# Fitting a minibinder to an acidic face of YbeY

How can a small helical protein grip a surface where carboxylates lie among aromatic and aliphatic side chains? Covering the oily groups is favorable, but covering an acid costs it water that a polar partner must replace. This site on endoribonuclease YbeY from Ligilactobacillus salivarius poses that problem across several strands and a long acidic loop.

Target sequence: MDLEIFDDTNSVPAEKIQLVKDVLEFSGKYLELPEDTEMSVTLMNNEQIHEINLKYRGVDKATDVISFAIEEDDPDELPIILPDDVDFEEPKNIGDMMISMDKVKEQAEYLGHSEDRELGFLTVHGFLHLNGYDHMKAEDEKVMFKLQRDILDAYGLKR

Starting binder, 67 residues: SLLAAFLRGFFLDPGNPRHVQFREARRARHITNALLAAARRRGDRAGTELNEEIARILEEIMEEVRQ

Folding the sequences together gives this model.
């Protein structure tokens, strides 16, 4: 995958950034995504993700993950028109996600998980949303949660 | 240069978060690289030089967004 990870806190340890990279590379292979699939992750604190959630979703609170999927049929996307002699195949971009590192710590403590397990879980969760998995119905939630657990267990993150 | 100033102003829009700035600049680089390859195949010197300069400026923009 062509991953871009931004640390907007300027304080996330390099090993946690590397964990996000490694989990996403593994998850991309697990779903058999093209090797050149593009996405980004922005690591934030609660204040930063609160601002994003309010601005783009109208929700005045921090949350753990925000996912902005890029849909194939985006009506606002203009077609690229190139001369006939231009050979252009654009890599698929599945979108962007934001993770609150404060929520990782809070939820790891609350749930009795390691921070690494919680970060991996939220990373896979946001990744599945970018790939069009949905959780609005109980049956869809069960499928998505099972897939999240299966990916994490295959990767090897311990509770 | 005027080209560099224009491209920086277009892509480094302070109203956009870093992930948007990066995604748009990367897409423009992909298009520029395809145009460059075609210009080279045609032997189009002016098109080759222009697209080489655009690609270099886009790489600089992407690196600045990373920092």
């Amino acid at each position: 995958m062509d991953l871009e990870i931004f640390d907007d806190t300027n304080s996330v340890p390099a090993e946690k950034i590397q964990l996000v990279k490694d989990v996403l590379e593994f998850s991309g292979k697990y779903l058999e995504l093209p090797e050149d699939t593009e996405m980004s992750v922005t690591l934030m604190n609660n204040e930063q993700i609160h601002e994003i959630n309010l601005k783009y979703r109208g929700v005045d609170k921090a949350t753990d993950v925000i996912s902005f999927a890029i849909e194939e049929d985006d009506p606002d996307e203009l077609p690229i028109i190139l001369p006939d002699d231009v050979d252009f195949e654009e890599p698929k971009n599945i979108g962007d996600m934001m993770i609150s590192m404060d929520k990782v710590k809070e939820q790891a403590e609350y749930l009795g998980h390691s921070e690494d397990r919680e970060l991996g879980f939220l990373t896979v969760h946001g990744f599945l949303h970018l790939n069009g998995y949905d959780h609005m119905k109980a049956e869809d939630e069960k499928v998505m949660f099972k897939l999240q657990r299966d990916i994490l267990d295959a990767y090897g993150l311990k509770r | 240069s005027l080209l560099a100033a224009f491209l920086r102003g277009f892509f480094l829009d302070p109203g956009n978060p870093r992930h948007v700035q990066f995604r748009e600049a990367r897409r423009a680089r992909h298009i520029t690289n395809a145009l460059l390859a075609a210009a080279r195949r045609r032997g189009d010197r002016a098109g080759t030089e222009l697209n080489e300069e655009i690609a270099r400026i886009l790489e600089e923009i992407m690196e600045e967004v990373r920092q």

All structures here are computer models, and all outcomes are predictions drawn from them, not measurements. The binder's second helix supplies most of the starting interface, helped by the end of its third. Each trial is compared with the reference, the best design so far.

## His19→Arg/Ala25→Val/Met62→Ala

What do two replacements in the second helix and one in the third achieve? The design scores far below the start. Binder His19 lies against target Phe6, Asp96 and Met98; arginine adds a salt bridge to Asp96 and trades Phe6 for Phe68. Binder Val65 also leaves target Phe6, while positions 25 and 62 make no lasting contact. Lost packing may outweigh the bridge, but no replacement is isolated.

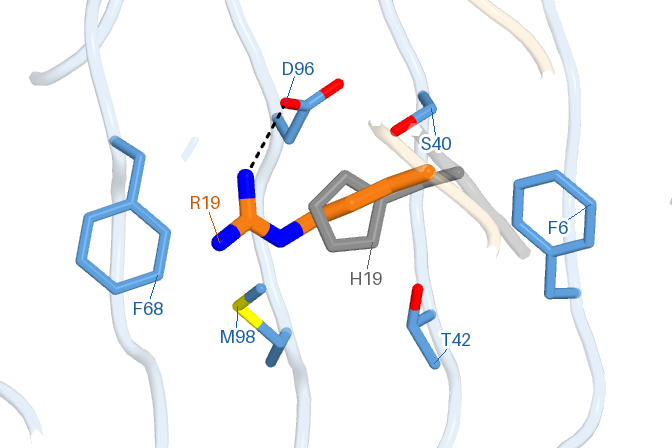
His19→Arg near target Phe6, Asp96 and Met98, with the old side chain gray, the new one orange and target residues blue. The close-ups each come from a single predicted structure, whose polar contacts are dashed; the text goes by what most predictions agree on, which may be fewer bonds.

## His19→Trp

How does tryptophan fare at position 19? It scores far above the start and becomes the reference. The indole keeps histidine's partners and also reaches target Thr42, Met44 and Ile52. Its larger ring probably buries more of this largely nonpolar patch.

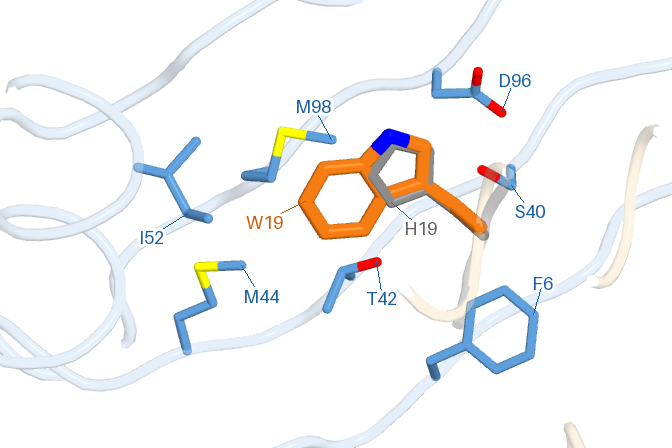
His19→Trp among target Phe6, Met44, Ile52 and Met98.

## Glu24→Lys

Does reversing a charge on the second helix matter? The result is about level with the reference, which stays. Neither side chain holds a target contact. Binder Arg23 and Arg27 gain contacts with target Glu77, and Arg27 with the Leu78 backbone, without evident benefit.

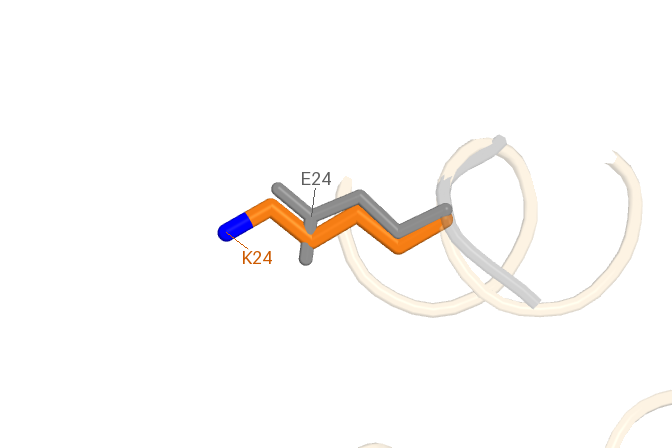
Glu24→Lys, with no target residue close enough to draw.

## Pro17→Ile/Arg18→Pro/His30→Arg

What if proline moves from a loop into the second helix, and arginine enters at 30? The variant scores far below the reference and cannot be placed reliably. Binder Arg18 had touched target Phe6 and paired with Asp8. Proline cannot form that salt bridge and may distort the helix, though the other replacements could contribute.

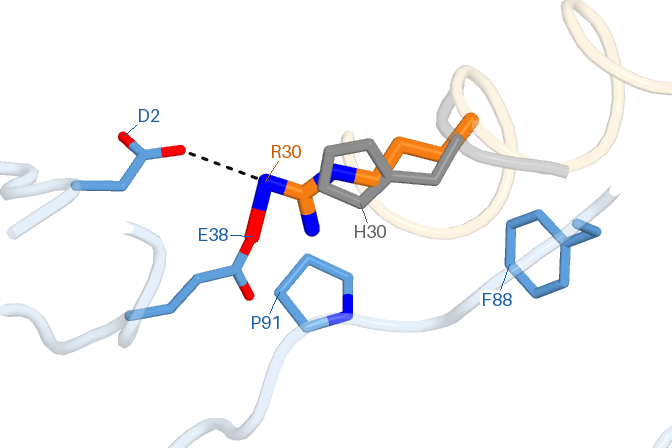
His30→Arg near target Asp2, Glu38, Phe88 and Pro91.

## His30→Asn/Gly47→Ala/Val65→Ile

What comes of an amide at 30 and extra bulk in the third helix? The design roughly ties with the reference and is not kept. Binder Asn30 preserves the hydrogen bond to target Glu38 and contact with Phe88, but loses Pro91. Ile65, like valine, meets target Phe6, and Ala47 has no steady partner. Binder Trp19 exchanges target Thr42, Met44 and Ile52 for Phe68.

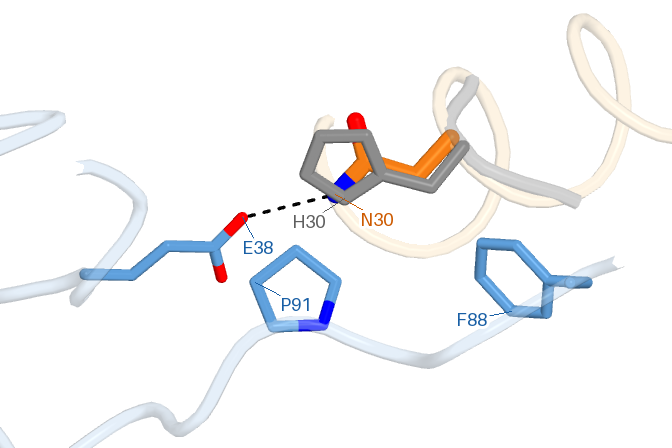
His30→Asn beside target Glu38, Phe88 and Pro91.

## Phe6→Pro/His30→Asn/Val65→Ile

And if Asn30 and Ile65 come with a proline in the binder's first helix? This combination scores slightly above the reference, and all three replacements carry forward. Binder position 6 makes no lasting contact, and Asn30 and Ile65 behave as in the previous trial. Trp19 loses only target Thr42. These contacts do not explain the small gain.

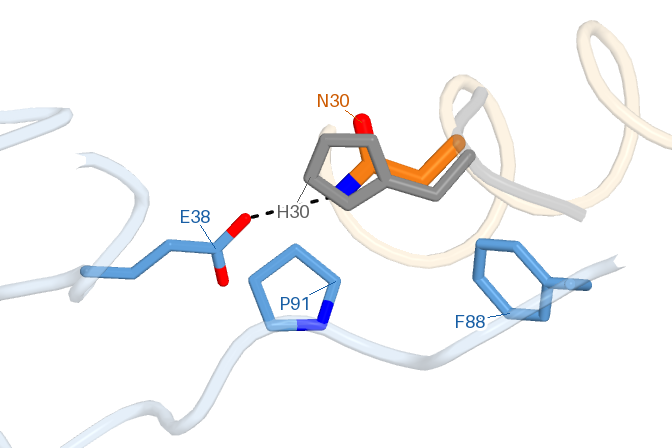
His30→Asn with target Glu38, Phe88 and Pro91.

## Arg18→Asn/Leu35→Met/Arg66→Phe

What happens when two arginines turn neutral and a leucine becomes methionine? The result falls far below the reference, with no dependable pose. Binder Arg18 and Arg66 had paired with target Asp8 and Glu4, respectively, while Leu35 touched target Val86. Losing both salt bridges is a plausible cause, but methionine's share is unknown.

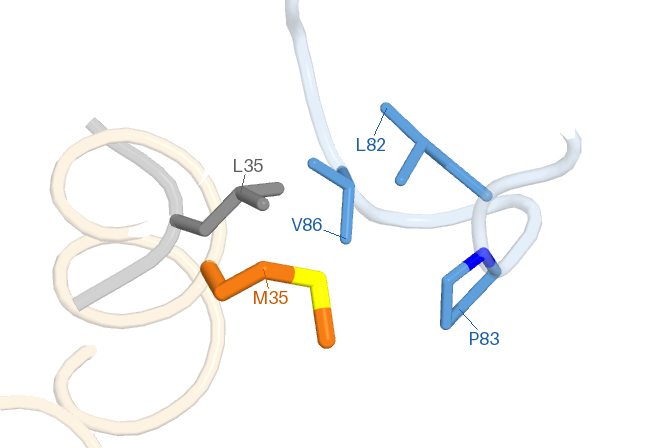
Leu35→Met near target Leu82, Pro83 and Val86, with the old binder laid onto the new pose.

## Asn16→Gln/Trp19→Arg/Asn30→Arg

How do two added arginines and a longer loop amide compare? They score far below the reference. Binder Arg19 pairs with target Asp96 but gives up Phe6, Met44 and Ile52. Arg30 bridges to target Asp2 and Glu38, and Gln16 finds no steady partner. The new ion pairs apparently cannot repay the lost packing.

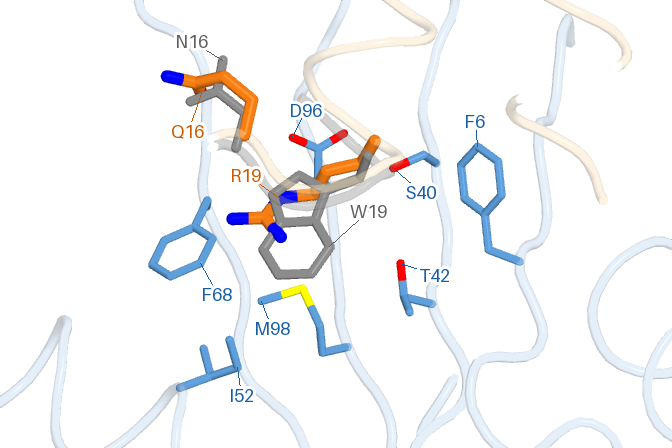
Trp19→Arg/Asn16→Gln with target Phe6, Ile52, Phe68 and Asp96.

## Asn30→Arg

What does Arg30 do alone? It scores below the reference. Salt bridges to target Asp2 and Glu38 replace asparagine's hydrogen bond, but binder Arg26 loses its hydrogen bond to the Asp2 backbone. Two arginines a helical turn apart may be competing for the same acids.

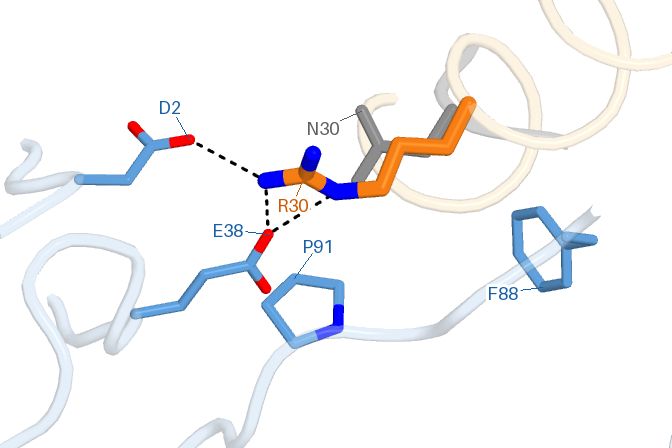
Asn30→Arg beside target Asp2, Glu38, Phe88 and Pro91.

## Trp19→Arg/Phe22→Gln/Asn30→Arg

Where do those two arginines land with glutamine at 22? Far below the reference. Binder Gln22 keeps phenylalanine's neighbors, target Glu4 and Phe6, and adds a hydrogen bond to Glu4. However, Arg19 again misses target Met44 and Ile52, and binder Arg26 again loses its backbone bond, suggesting the same costs as before.

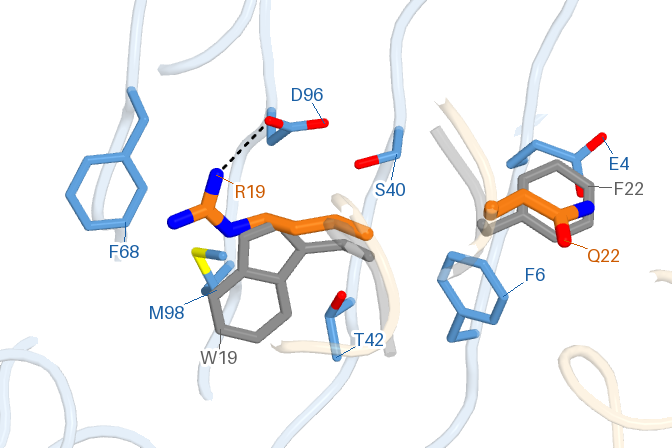
Trp19→Arg/Phe22→Gln near target Glu4, Phe6, Asp96 and Met98.

## Arg18→Ile/Trp19→Thr/Asn30→Tyr

Suppose the second helix takes two branched side chains and a tyrosine: what follows? The design scores far below the reference, and its placement is uncertain. Isoleucine cannot pair with target Asp8, and threonine lacks the indole's reach. Either could matter, as could tyrosine's bulk.

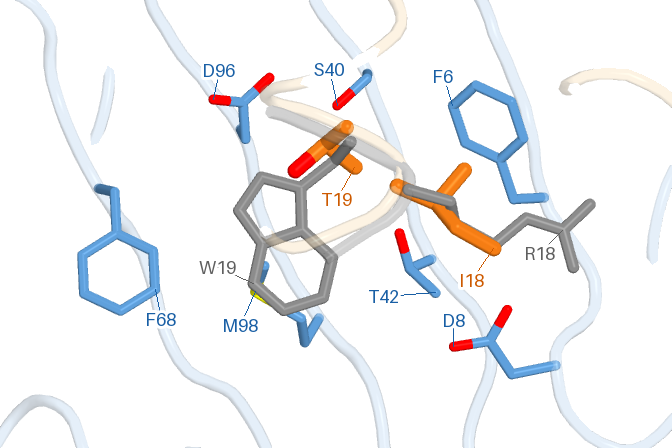
Trp19→Thr/Arg18→Ile near target Phe6, Asp8, Asp96 and Met98.

## Arg23→Thr/Arg29→His/Asn30→Phe

What is the effect of less charge and more rings in mid-helix? This set ends up far below the reference. Binder Arg23 had touched target Ile70 and Asn93 and paired with Asp96; threonine only grazes the latter two. His29 loses a faint contact with target Asp2. Phe30 lies along target residues Phe88 to Pro91 but cannot hydrogen-bond to Glu38. The lost polar interactions probably outweigh the added packing.

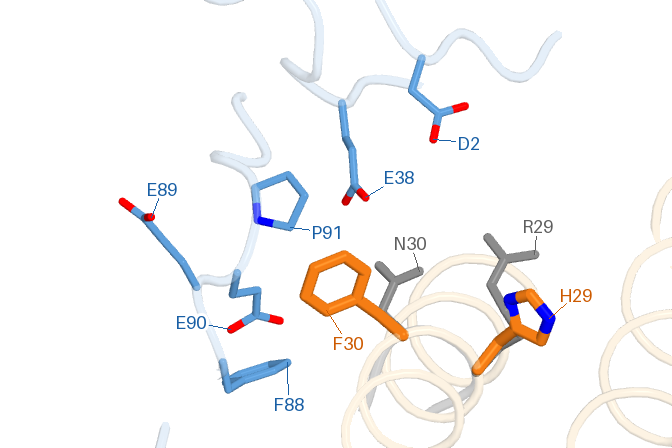
Asn30→Phe/Arg29→His near target Asp2, Glu38, Phe88 and Pro91.

## Gly9→Ala/Glu24→Lys/Asn33→Glu

How does Lys24 fare alongside replacements in the first and second helices? The trio scores slightly above the reference and replaces it. Binder Lys24 now pairs with Asp76 in the target's acidic loop, which binder Arg23 and Arg27 also engage. Ala9 and Glu33 have no steady target partners but may favor helix formation. Since Lys24 alone made little difference earlier, credit belongs to the combination.

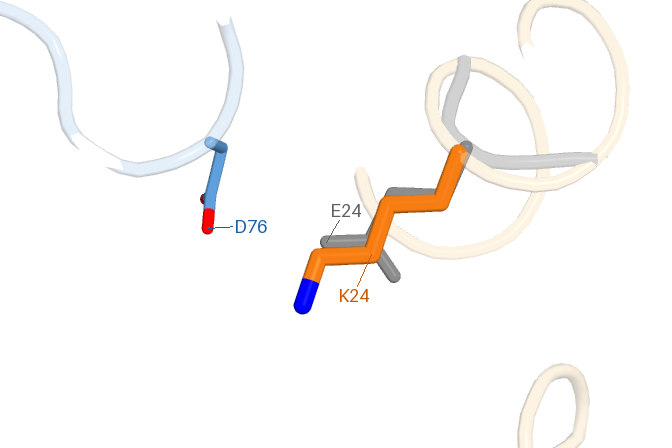
Glu24→Lys beside target Asp76.

## Trp19→Met

What does a flexible nonpolar chain do at 19? It scores below the reference. Methionine keeps target Asp96 and Met98, but touches Phe6 and Thr42 instead of Met44 and Ile52. This suggests that size and shape matter beyond oiliness.

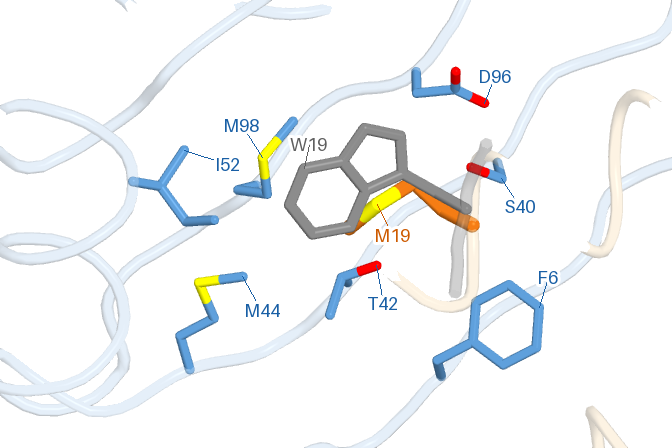
Trp19→Met among target Phe6, Thr42, Met44 and Ile52.

## Trp19→Tyr/Asn30→His/Ala55→Leu

What about tyrosine at 19, with histidine at 30 and leucine in the third helix? The variant comes in below the reference. Tyrosine meets target Phe6 and Phe68 in place of Met44 and Ile52. His30 keeps the bond to target Glu38, and Leu55 makes no lasting contact. Binder Arg23 and Lys24 also lose target Asp76, so several losses may contribute.

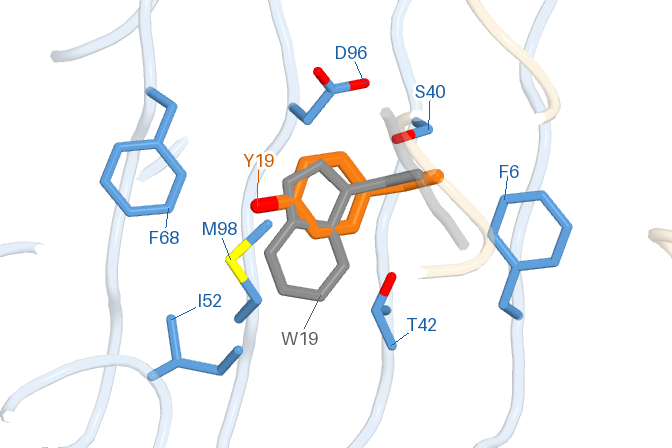
Trp19→Tyr near target Phe6, Ile52, Phe68 and Met98.

## Trp19→Asp/Asn30→His/Met62→Glu

How does the design respond to acids at 19 and 62, together with His30? It scores far below the reference, without a trustworthy pose. Aspartate would remove the indole and put negative charge near target Asp96. Binder Met62 had no steady target contact, so glutamate there might act through the fold or overall charge.

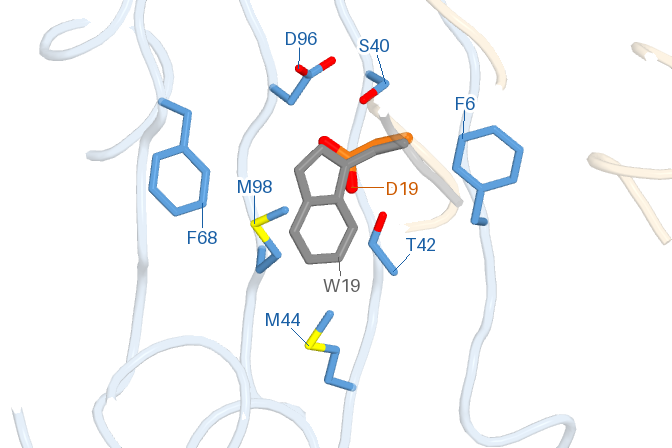
Trp19→Asp near target Phe6, Met44, Asp96 and Met98.

## The resulting design and what the target favors

The best design carries Phe6→Pro/Gly9→Ala/His19→Trp/Glu24→Lys/His30→Asn/Asn33→Glu/Val65→Ile. It scores far above the start, with a confidently predicted interface.

Final sequence: SLLAAPLRAFFLDPGNPRWVQFRKARRARNITEALLAAARRRGDRAGTELNEEIARILEEIMEEIRQ

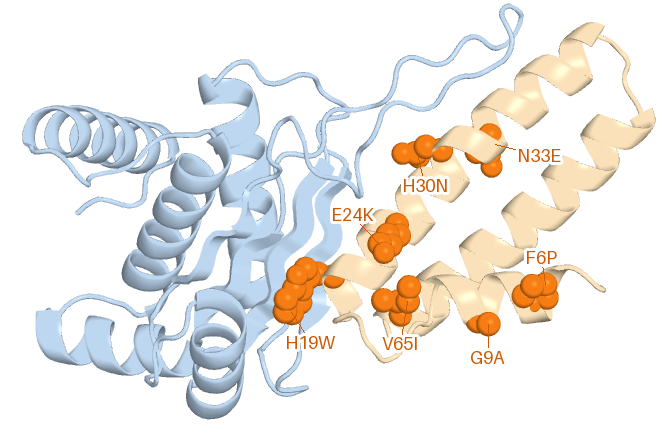
The whole final complex, with the target pale blue, the binder pale orange and side chains that differ from the start as orange spheres.

The predictions most clearly favor tryptophan at binder position 19, reaching target Met44, Ile52 and Met98. They also favor a modest hydrogen-bonding side chain at 30, asparagine or histidine, facing target Glu38.

Around these, the favored model pairs target acids with binder arginines 18, 23, 26, 27, 29, 42 and 66 and Lys24. Nonpolar binder residues 22 and 65 cover target Phe6, while 31, 34, 35 and 38 line the target's long loop. Most of these roles are not tested individually.

The predictions argue against smaller or charged residues at 19 and arginine at 30 and, less directly, against removing arginines that already pair with acids. They favor added positive charge only where existing packing and hydrogen bonds survive.